Client: The target is a GCN5-related N-acetyltransferase from Sulfuricurvum. Its site includes the N-terminal strand, an acidic strand and loop, and a nearby helix.

Target: MIVRRANYKDIPEMSSLLSELFAIEDDFTVDAEKQSRGLKLLLDTPNAVVLVAEEDECVIGMVSMQSLVSTAIGENVGLIEDMIVTQAHRGKRIGSSLLEALIAESAKKNYGRLSLGADNRNSGAIAFYQKYGFTTSHMGLMYRVNG

Starting 75-residue minibinder: MAELYVAFDDDDDLVITVIDADDSDEEVIDALRRFRREARRSRLSARAAAAALVDFLRENGFEDYLGPESRRLLR

In silico complex, binder last:
């Protein structure tokens, strides 16, 4: 398995992974066209990190991280999104390899904190992130959709 | 310059991780794909594949990509 940065050629396979992710998340809808546009924007975003796990030259997992400025930390920090491994390859620690790589990327960038949103009903995902030192906070995520 | 990390997963398969890569590192990533394809075709054990990876990187001028931790694991 190779864990590496994504490029534009990976967009179709990454969009398929996002479709798997959004199909299991109640707060999102599957829309391949929006997903492809978002992935292009993400790949073009300065300081964004998009990693893929590649096996047999097929993309089987991904994760992303974007940079934010934290006035509380006084530093740049990373927001992790889009963690997904294809269903056929789950249980093989591919998510661990992706997260470890992303943590290493954040260290190269001297990020003061990593944060993510996890569905609080998904105890397996929460336990997975807690193994890597993530802890829950009091802060909830609220959305307002613009028109 | 990108840095390569080498590890083994729960199935003792070789995991190669490329950190801090940019467009100038596409050549090594393509070379790693060729290496993985050949190692799988030859059915190398994980230990043999790791040793073969070191030789492959040296022969192709990519040995400086190996991180210190990965060099320790390949002893």
């Amino acid at each position: 398995m190779i864990v590496r940065r994504a490029n534009y050629k990976d967009i179709p396979e990454m969009s398929s992974l996002l479709s798997e992710l959004f199909a299991i998340e109640d707060d999102f809808t599957v829309d391949a066209e929006k997903q492809s546009r978002g992935l292009k924007l993400l790949l073009d975003t300065p300081n964004a990190v998009v990693l893929v796990a590649e096996e047999d030259e097929c993309v089987i997992g991904m994760v992303s991280m974007q940079s934010l400025v934290s006035t509380a930390i006084g530093e740049n920090v990373g927001l992790i999104e889009d963690m997904i491994v294809t269903q056929a390859h789950r249980g093989k620690r591919i998510g661990s390899s992706l997260l470890e790589a992303l943590i290493a990327e954040s260290a190269k960038k001297n990020y003061g904190r990593l944060s993510l949103g996890a569905d609080n009903r998904n105890s397996g995902a929460i336990a997975f992130y807690q193994k890597y030192g993530f802890t829950t906070s009091h802060m909830g995520l609220m959305y307002r959709v613009n028109g | 310059m990108a840095e390569l990390y080498v590890a083994f997963d729960d199935d003792d398969d070789l995991v190669i991780t490329v950190i801090d890569a940019d467009d100038s590192d596409e050549e090594v990533i393509d070379a790693l794909r060729r290496f993985r394809r050949e190692a799988r075709r030859s059915r190398l054990s994980a230990r043999a594949a790791a040793a073969a990876l070191v030789d492959f990187l040296r022969e192709n001028g990519f040995e400086d990509y190996l991180g210190p931790e990965s060099r320790r694991l390949l002893r």

How do they meet?

Consultant: All structures and binding effects here come from computed models of the complex, not measurements. The binder's second strand pairs with the backbone of target Met1 and Val3, while arginines on its first helix face the target's acidic stretch, Glu54 to Glu57.

Client: What does L32F do? In the binder's first helix, Leu32 only grazes target Ile2.

Consultant: Predicted binding is much weaker, and no reliable binding arrangement emerges. There may be too little room here for a bulky ring.

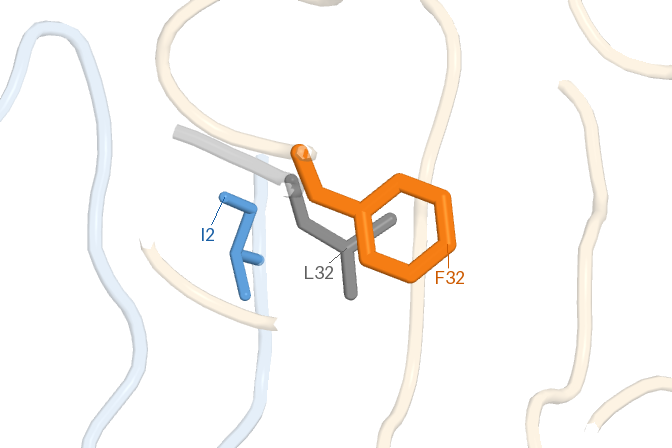
L32F near target Ile2, with the old side chain gray, the new one orange and target residues blue. These views use one predicted model apiece and draw its polar contacts as dashes; a bond that most other predictions lack is treated as absent in the text.

Client: And R33N? Binder Arg33 forms a salt bridge with target Glu54, close to the like-charged target Arg4.

Consultant: Predicted affinity decreases. Asn33 makes no lasting target contact, probably because it lacks arginine's reach and charge. The binder's salt bridges to target Arg5 also disappear.

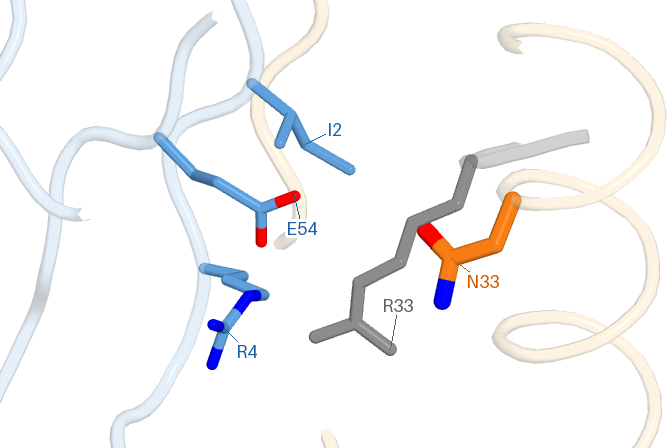
R33N with target Ile2, Arg4 and Glu54.

Client: What about L32A, at the leucine that grazes target Ile2?

Consultant: This is a better predicted binder and becomes the current lead. Ala32 still only brushes Ile2, but contacts shift elsewhere: binder Asp20 replaces Asp23 in bridging to target Arg5, and binder Met1 gains a backbone hydrogen bond to target Lys108. A smaller side chain may let the binder settle differently.

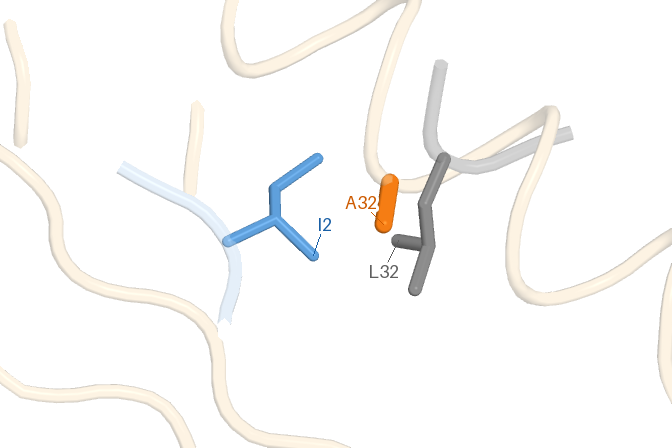
L32A beside target Ile2.

Client: On that lead, D10R+I19M? Binder Asp10 pairs with target Arg93, and binder Ile19 rests against the target helix at Ala104, Glu105 and Lys108.

Consultant: The pair is predicted to be very harmful. Arg10 loses the salt bridge, and Met19 loses contact with Lys108. Charge repulsion and a poorer fit could both contribute.

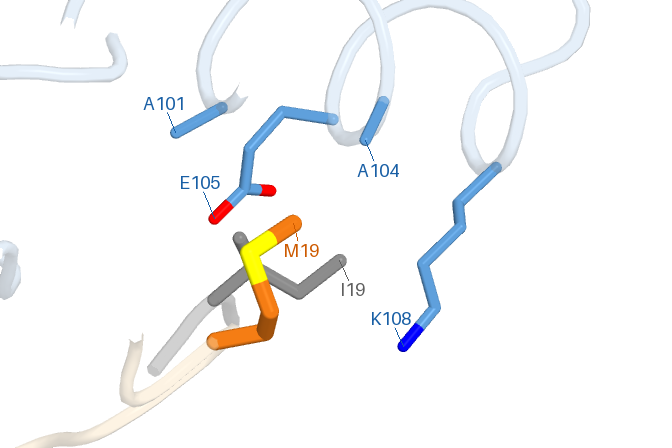
I19M with target Ala101, Ala104, Glu105 and Lys108.

Client: How does E63G fare? Glu63 sits in a binder loop with no steady target contact.

Consultant: Predicted binding is weaker. Gly63 makes no contact either, and binder Arg36 and Arg40 lose some packing against the target. Added loop flexibility is a possible cause.

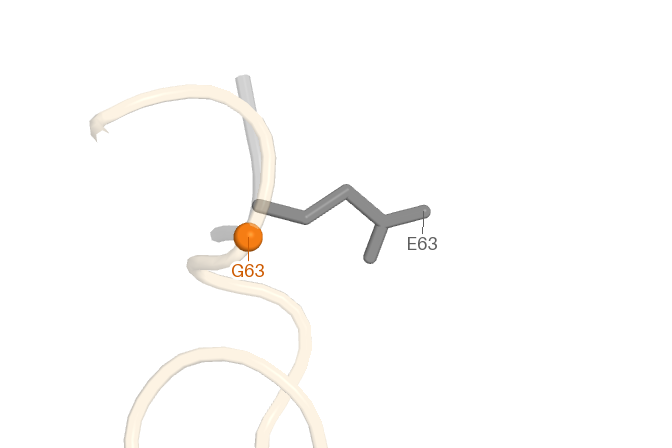
E63G, with no target residue close enough to draw.

Client: And A49R, in the binder's second helix, where alanine is off the interface?

Consultant: It gives a poorer predicted binder. Arg49 stays clear of the target, while binder Asp20 loses its salt bridges to target Arg5 and Lys108. Any effect seems indirect.

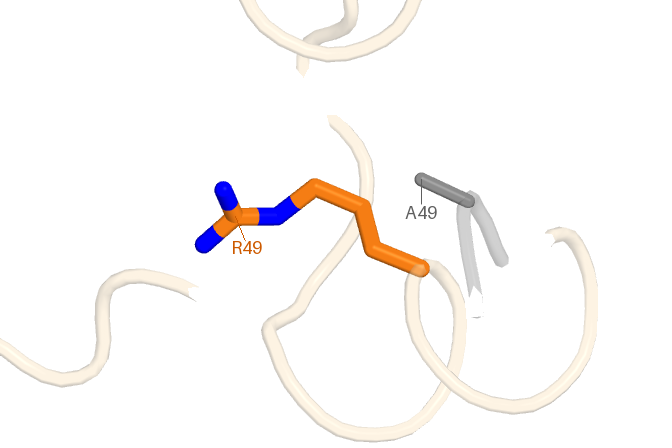
A49R in the binder's second helix.

Client: What of I16M+I19F? Binder Ile16 pairs with the target strand and touches its Ile2, while Ile19 lies against the target helix.

Consultant: Predicted affinity decreases sharply. Met16 keeps the same contacts, but Phe19 trades target Lys108 for Ala101, and binder Asp20 loses its backbone hydrogen bond to target Glu105. The ring may crowd the helix, though neither mutation is isolated.

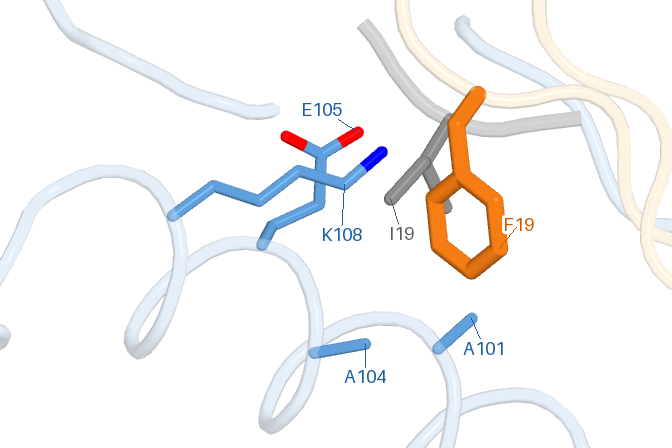
I19F with target Ala101, Ala104, Glu105 and Lys108.

Client: What does R33N do on the L32A lead? Here binder Arg33 touches target Ile2 and Glu57 as well as bridging to Glu54.

Consultant: Predicted binding is far weaker, with no dependable placement of the binder. Both backgrounds suggest that this acidic patch favors a long, positive side chain.

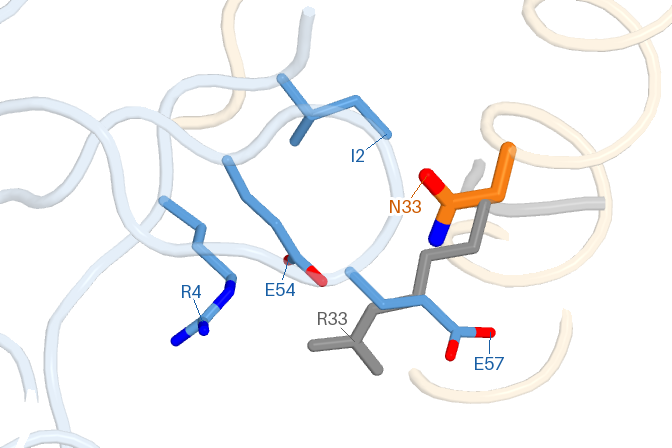
R33N with target Ile2, Arg4, Glu54 and Glu57.

Client: And A49L+E63S, at two binder positions that do not engage the target?

Consultant: Together they are predicted to be harmful. Neither new residue reaches the target, although binder Asp20 loses its bridge to target Arg5. The contacts offer no direct explanation.

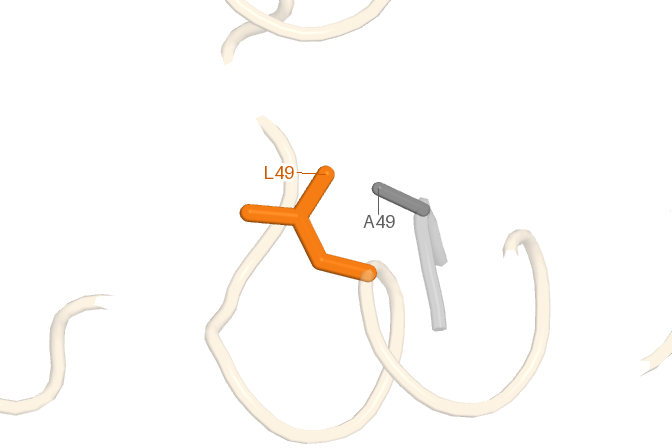
A49L, with no target residue within drawing range.

Client: How about I19H+R36V? Binder Ile19 meets the target helix, and binder Arg36 touches target Met1 and Ile2 and bridges to Glu55.

Consultant: This is a much poorer predicted binder. His19 hydrogen-bonds to target Glu105 but gives up the packing, while Val36 keeps its packing but loses the salt bridge. The new polar contact probably cannot repay those losses.

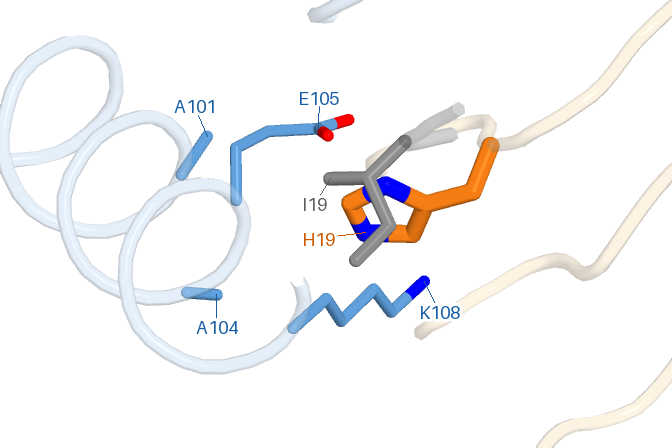
I19H with target Ala101, Ala104, Glu105 and Lys108.

Client: What happens with V15L+T17N on the binder's pairing strand? Val15 lies against target Met1, and Thr17 against target Val3 and Ala101.

Consultant: Predicted affinity decreases greatly, and the pose becomes uncertain. Both original residues are beta-branched, which favors strands, so replacing them may undermine the backbone pairing.

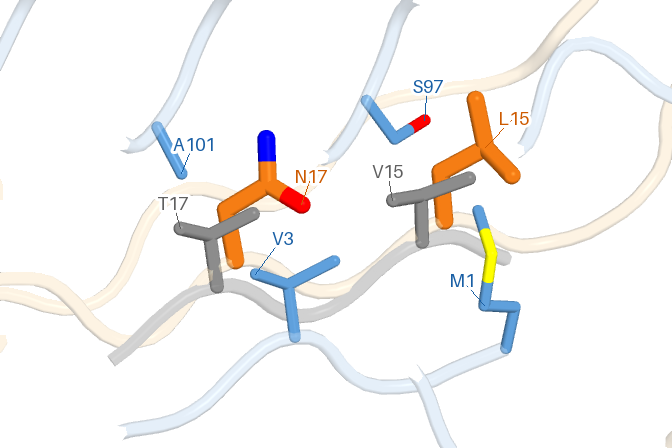
V15L+T17N with target Met1, Val3, Ser97 and Ala101.

Client: And F8Y+I16V? Binder Phe8 has no steady target contact, whereas Ile16 bonds to the target strand and touches its Ile2.

Consultant: Predicted binding is weaker. Val16 preserves those contacts and Tyr8 adds none, but binder Ile19 loses target Lys108. Altered packing within the binder might be responsible.

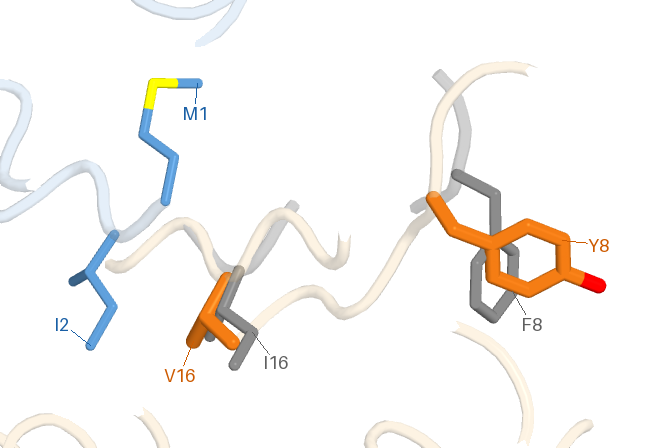
F8Y+I16V with target Met1 and Ile2.

Client: What about R40Y? Binder Arg40 forms salt bridges with target Glu55 and Asp56.

Consultant: The mutation is predicted to be very harmful. Tyr40 merely skims Glu55, and both bridges are gone. A neutral ring seems a poor substitute for a positive charge beside these carboxylates.

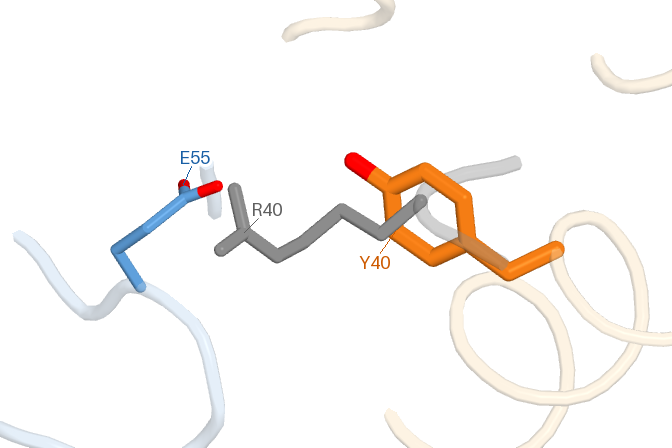
R40Y near target Glu55, with the old binder overlaid on the new pose.

Client: How does E27P+A46G do? Glu27 is in the binder's first helix and Ala46 in a loop, neither in steady contact with the target.

Consultant: Predicted affinity increases, making this the current lead, with L32A retained. Neither new residue engages the target, and binder Asp20 even loses salt bridges, so contacts do not explain the gain. Proline and glycine might adjust the backbone, but neither can be credited alone.

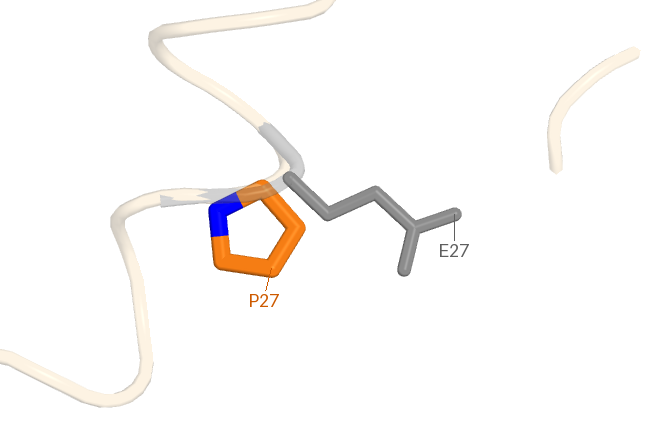
E27P in the binder's first helix.

Client: From that lead, E59R+G67S? Glu59, in the binder's second helix, and Gly67, in a loop, are both off the interface.

Consultant: Predicted binding is about the same, so the lead stays. Both positions remain out of contact, though binder Glu26 gains a bridge to target Arg5.

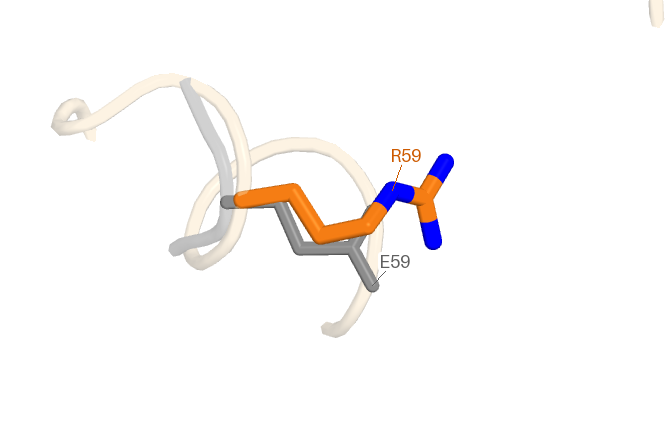
E59R, with no target residue near enough to show.

Client: And E3Q+I29N? Binder Glu3 lies against target Lys108 and pairs with its charge, while binder Ile29 touches target Arg4.

Consultant: The variant is a poorer predicted binder. Gln3 hardly reaches Lys108, while Asn29 still meets Arg4. The lost salt bridge, the lost hydrophobic surface or both may matter.

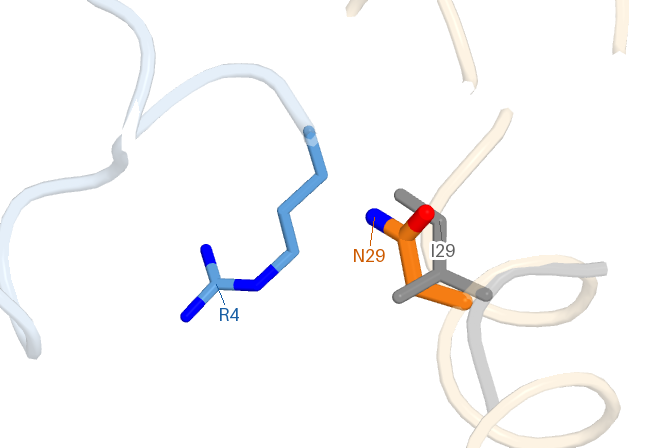
I29N beside target Arg4.

Client: What about E3D alone, at that same partner of target Lys108?

Consultant: Predicted affinity decreases. Asp3 keeps the salt bridge but loses the packing, suggesting that glutamate's extra length matters even when charge is preserved.

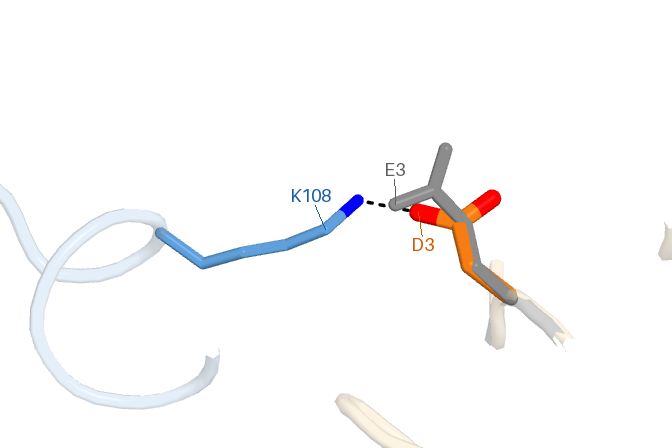
E3D beside target Lys108.

Client: And E59R by itself, where the binder's glutamate makes no target contact?

Consultant: It is predicted to be harmless, but is not carried forward. Contacts are unchanged, presumably because this charge sits away from the target.

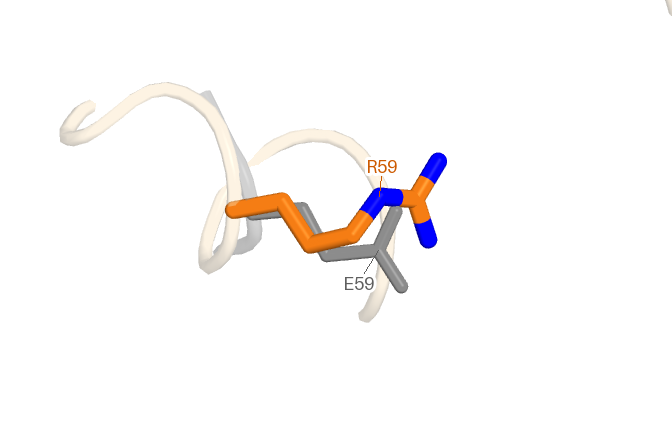
E59R in the binder's second helix.

Client: What does G67S do alone, at the binder's noncontacting loop glycine?

Consultant: Predicted affinity is essentially unchanged, and the lead stays. Ser67 remains off the interface, which may explain the tolerance. Binder Glu26 gains a bridge to target Arg5, while binder Glu3 loses packing against target Lys108.

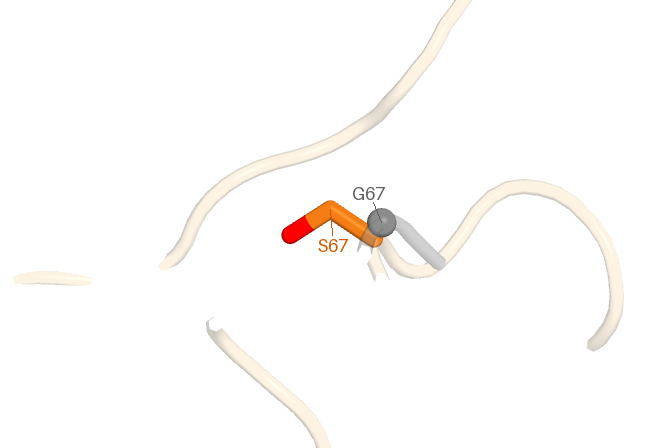
G67S in a binder loop.

Client: Which design is best overall?

Consultant: The one carrying E27P+L32A+A46G, a far better predicted binder than the start, with a confidently modelled interface.

Its sequence: MAELYVAFDDDDDLVITVIDADDSDEPVIDAARRFRREARRSRLSGRAAAAALVDFLRENGFEDYLGPESRRLLR

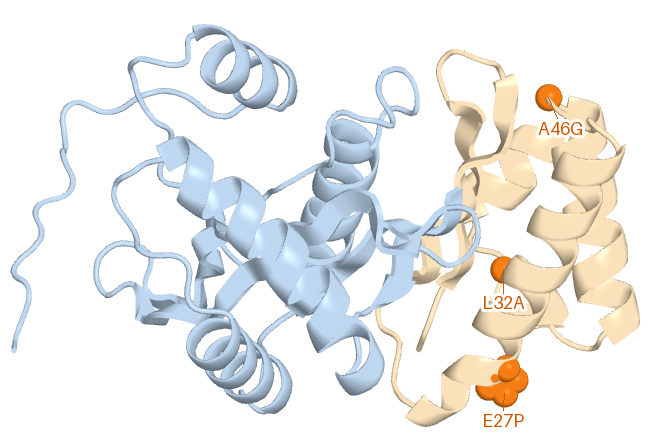
The final complex, with the target pale blue, the binder pale orange and the side chains changed by E27P+L32A+A46G as orange spheres.

Client: So what does this target want from a binder?

Consultant: The predictions favor a strand whose Leu14, Ile16 and Val18 pair with the backbone of target Met1 and Val3. Between and beside them, beta-branched binder residues supply packing: Val15 against target Met1, and Thr17 and Ile19 against the target helix. Every replacement of Ile19 accompanies much weaker predicted binding, though always alongside another mutation.

They also favor long, positive side chains at binder positions 33, 36, 37 and 40, facing target Glu54 to Glu57, with the clearest evidence for Arg33 and Arg40. Binder position 3 suits glutamate against target Lys108, and binder position 32 suits a small residue.

By these predictions, avoid bulk at position 32, neutral replacements for those arginines and disruption of the pairing strand. Positions away from the interface deserve care too, since changes there can move predicted affinity either way.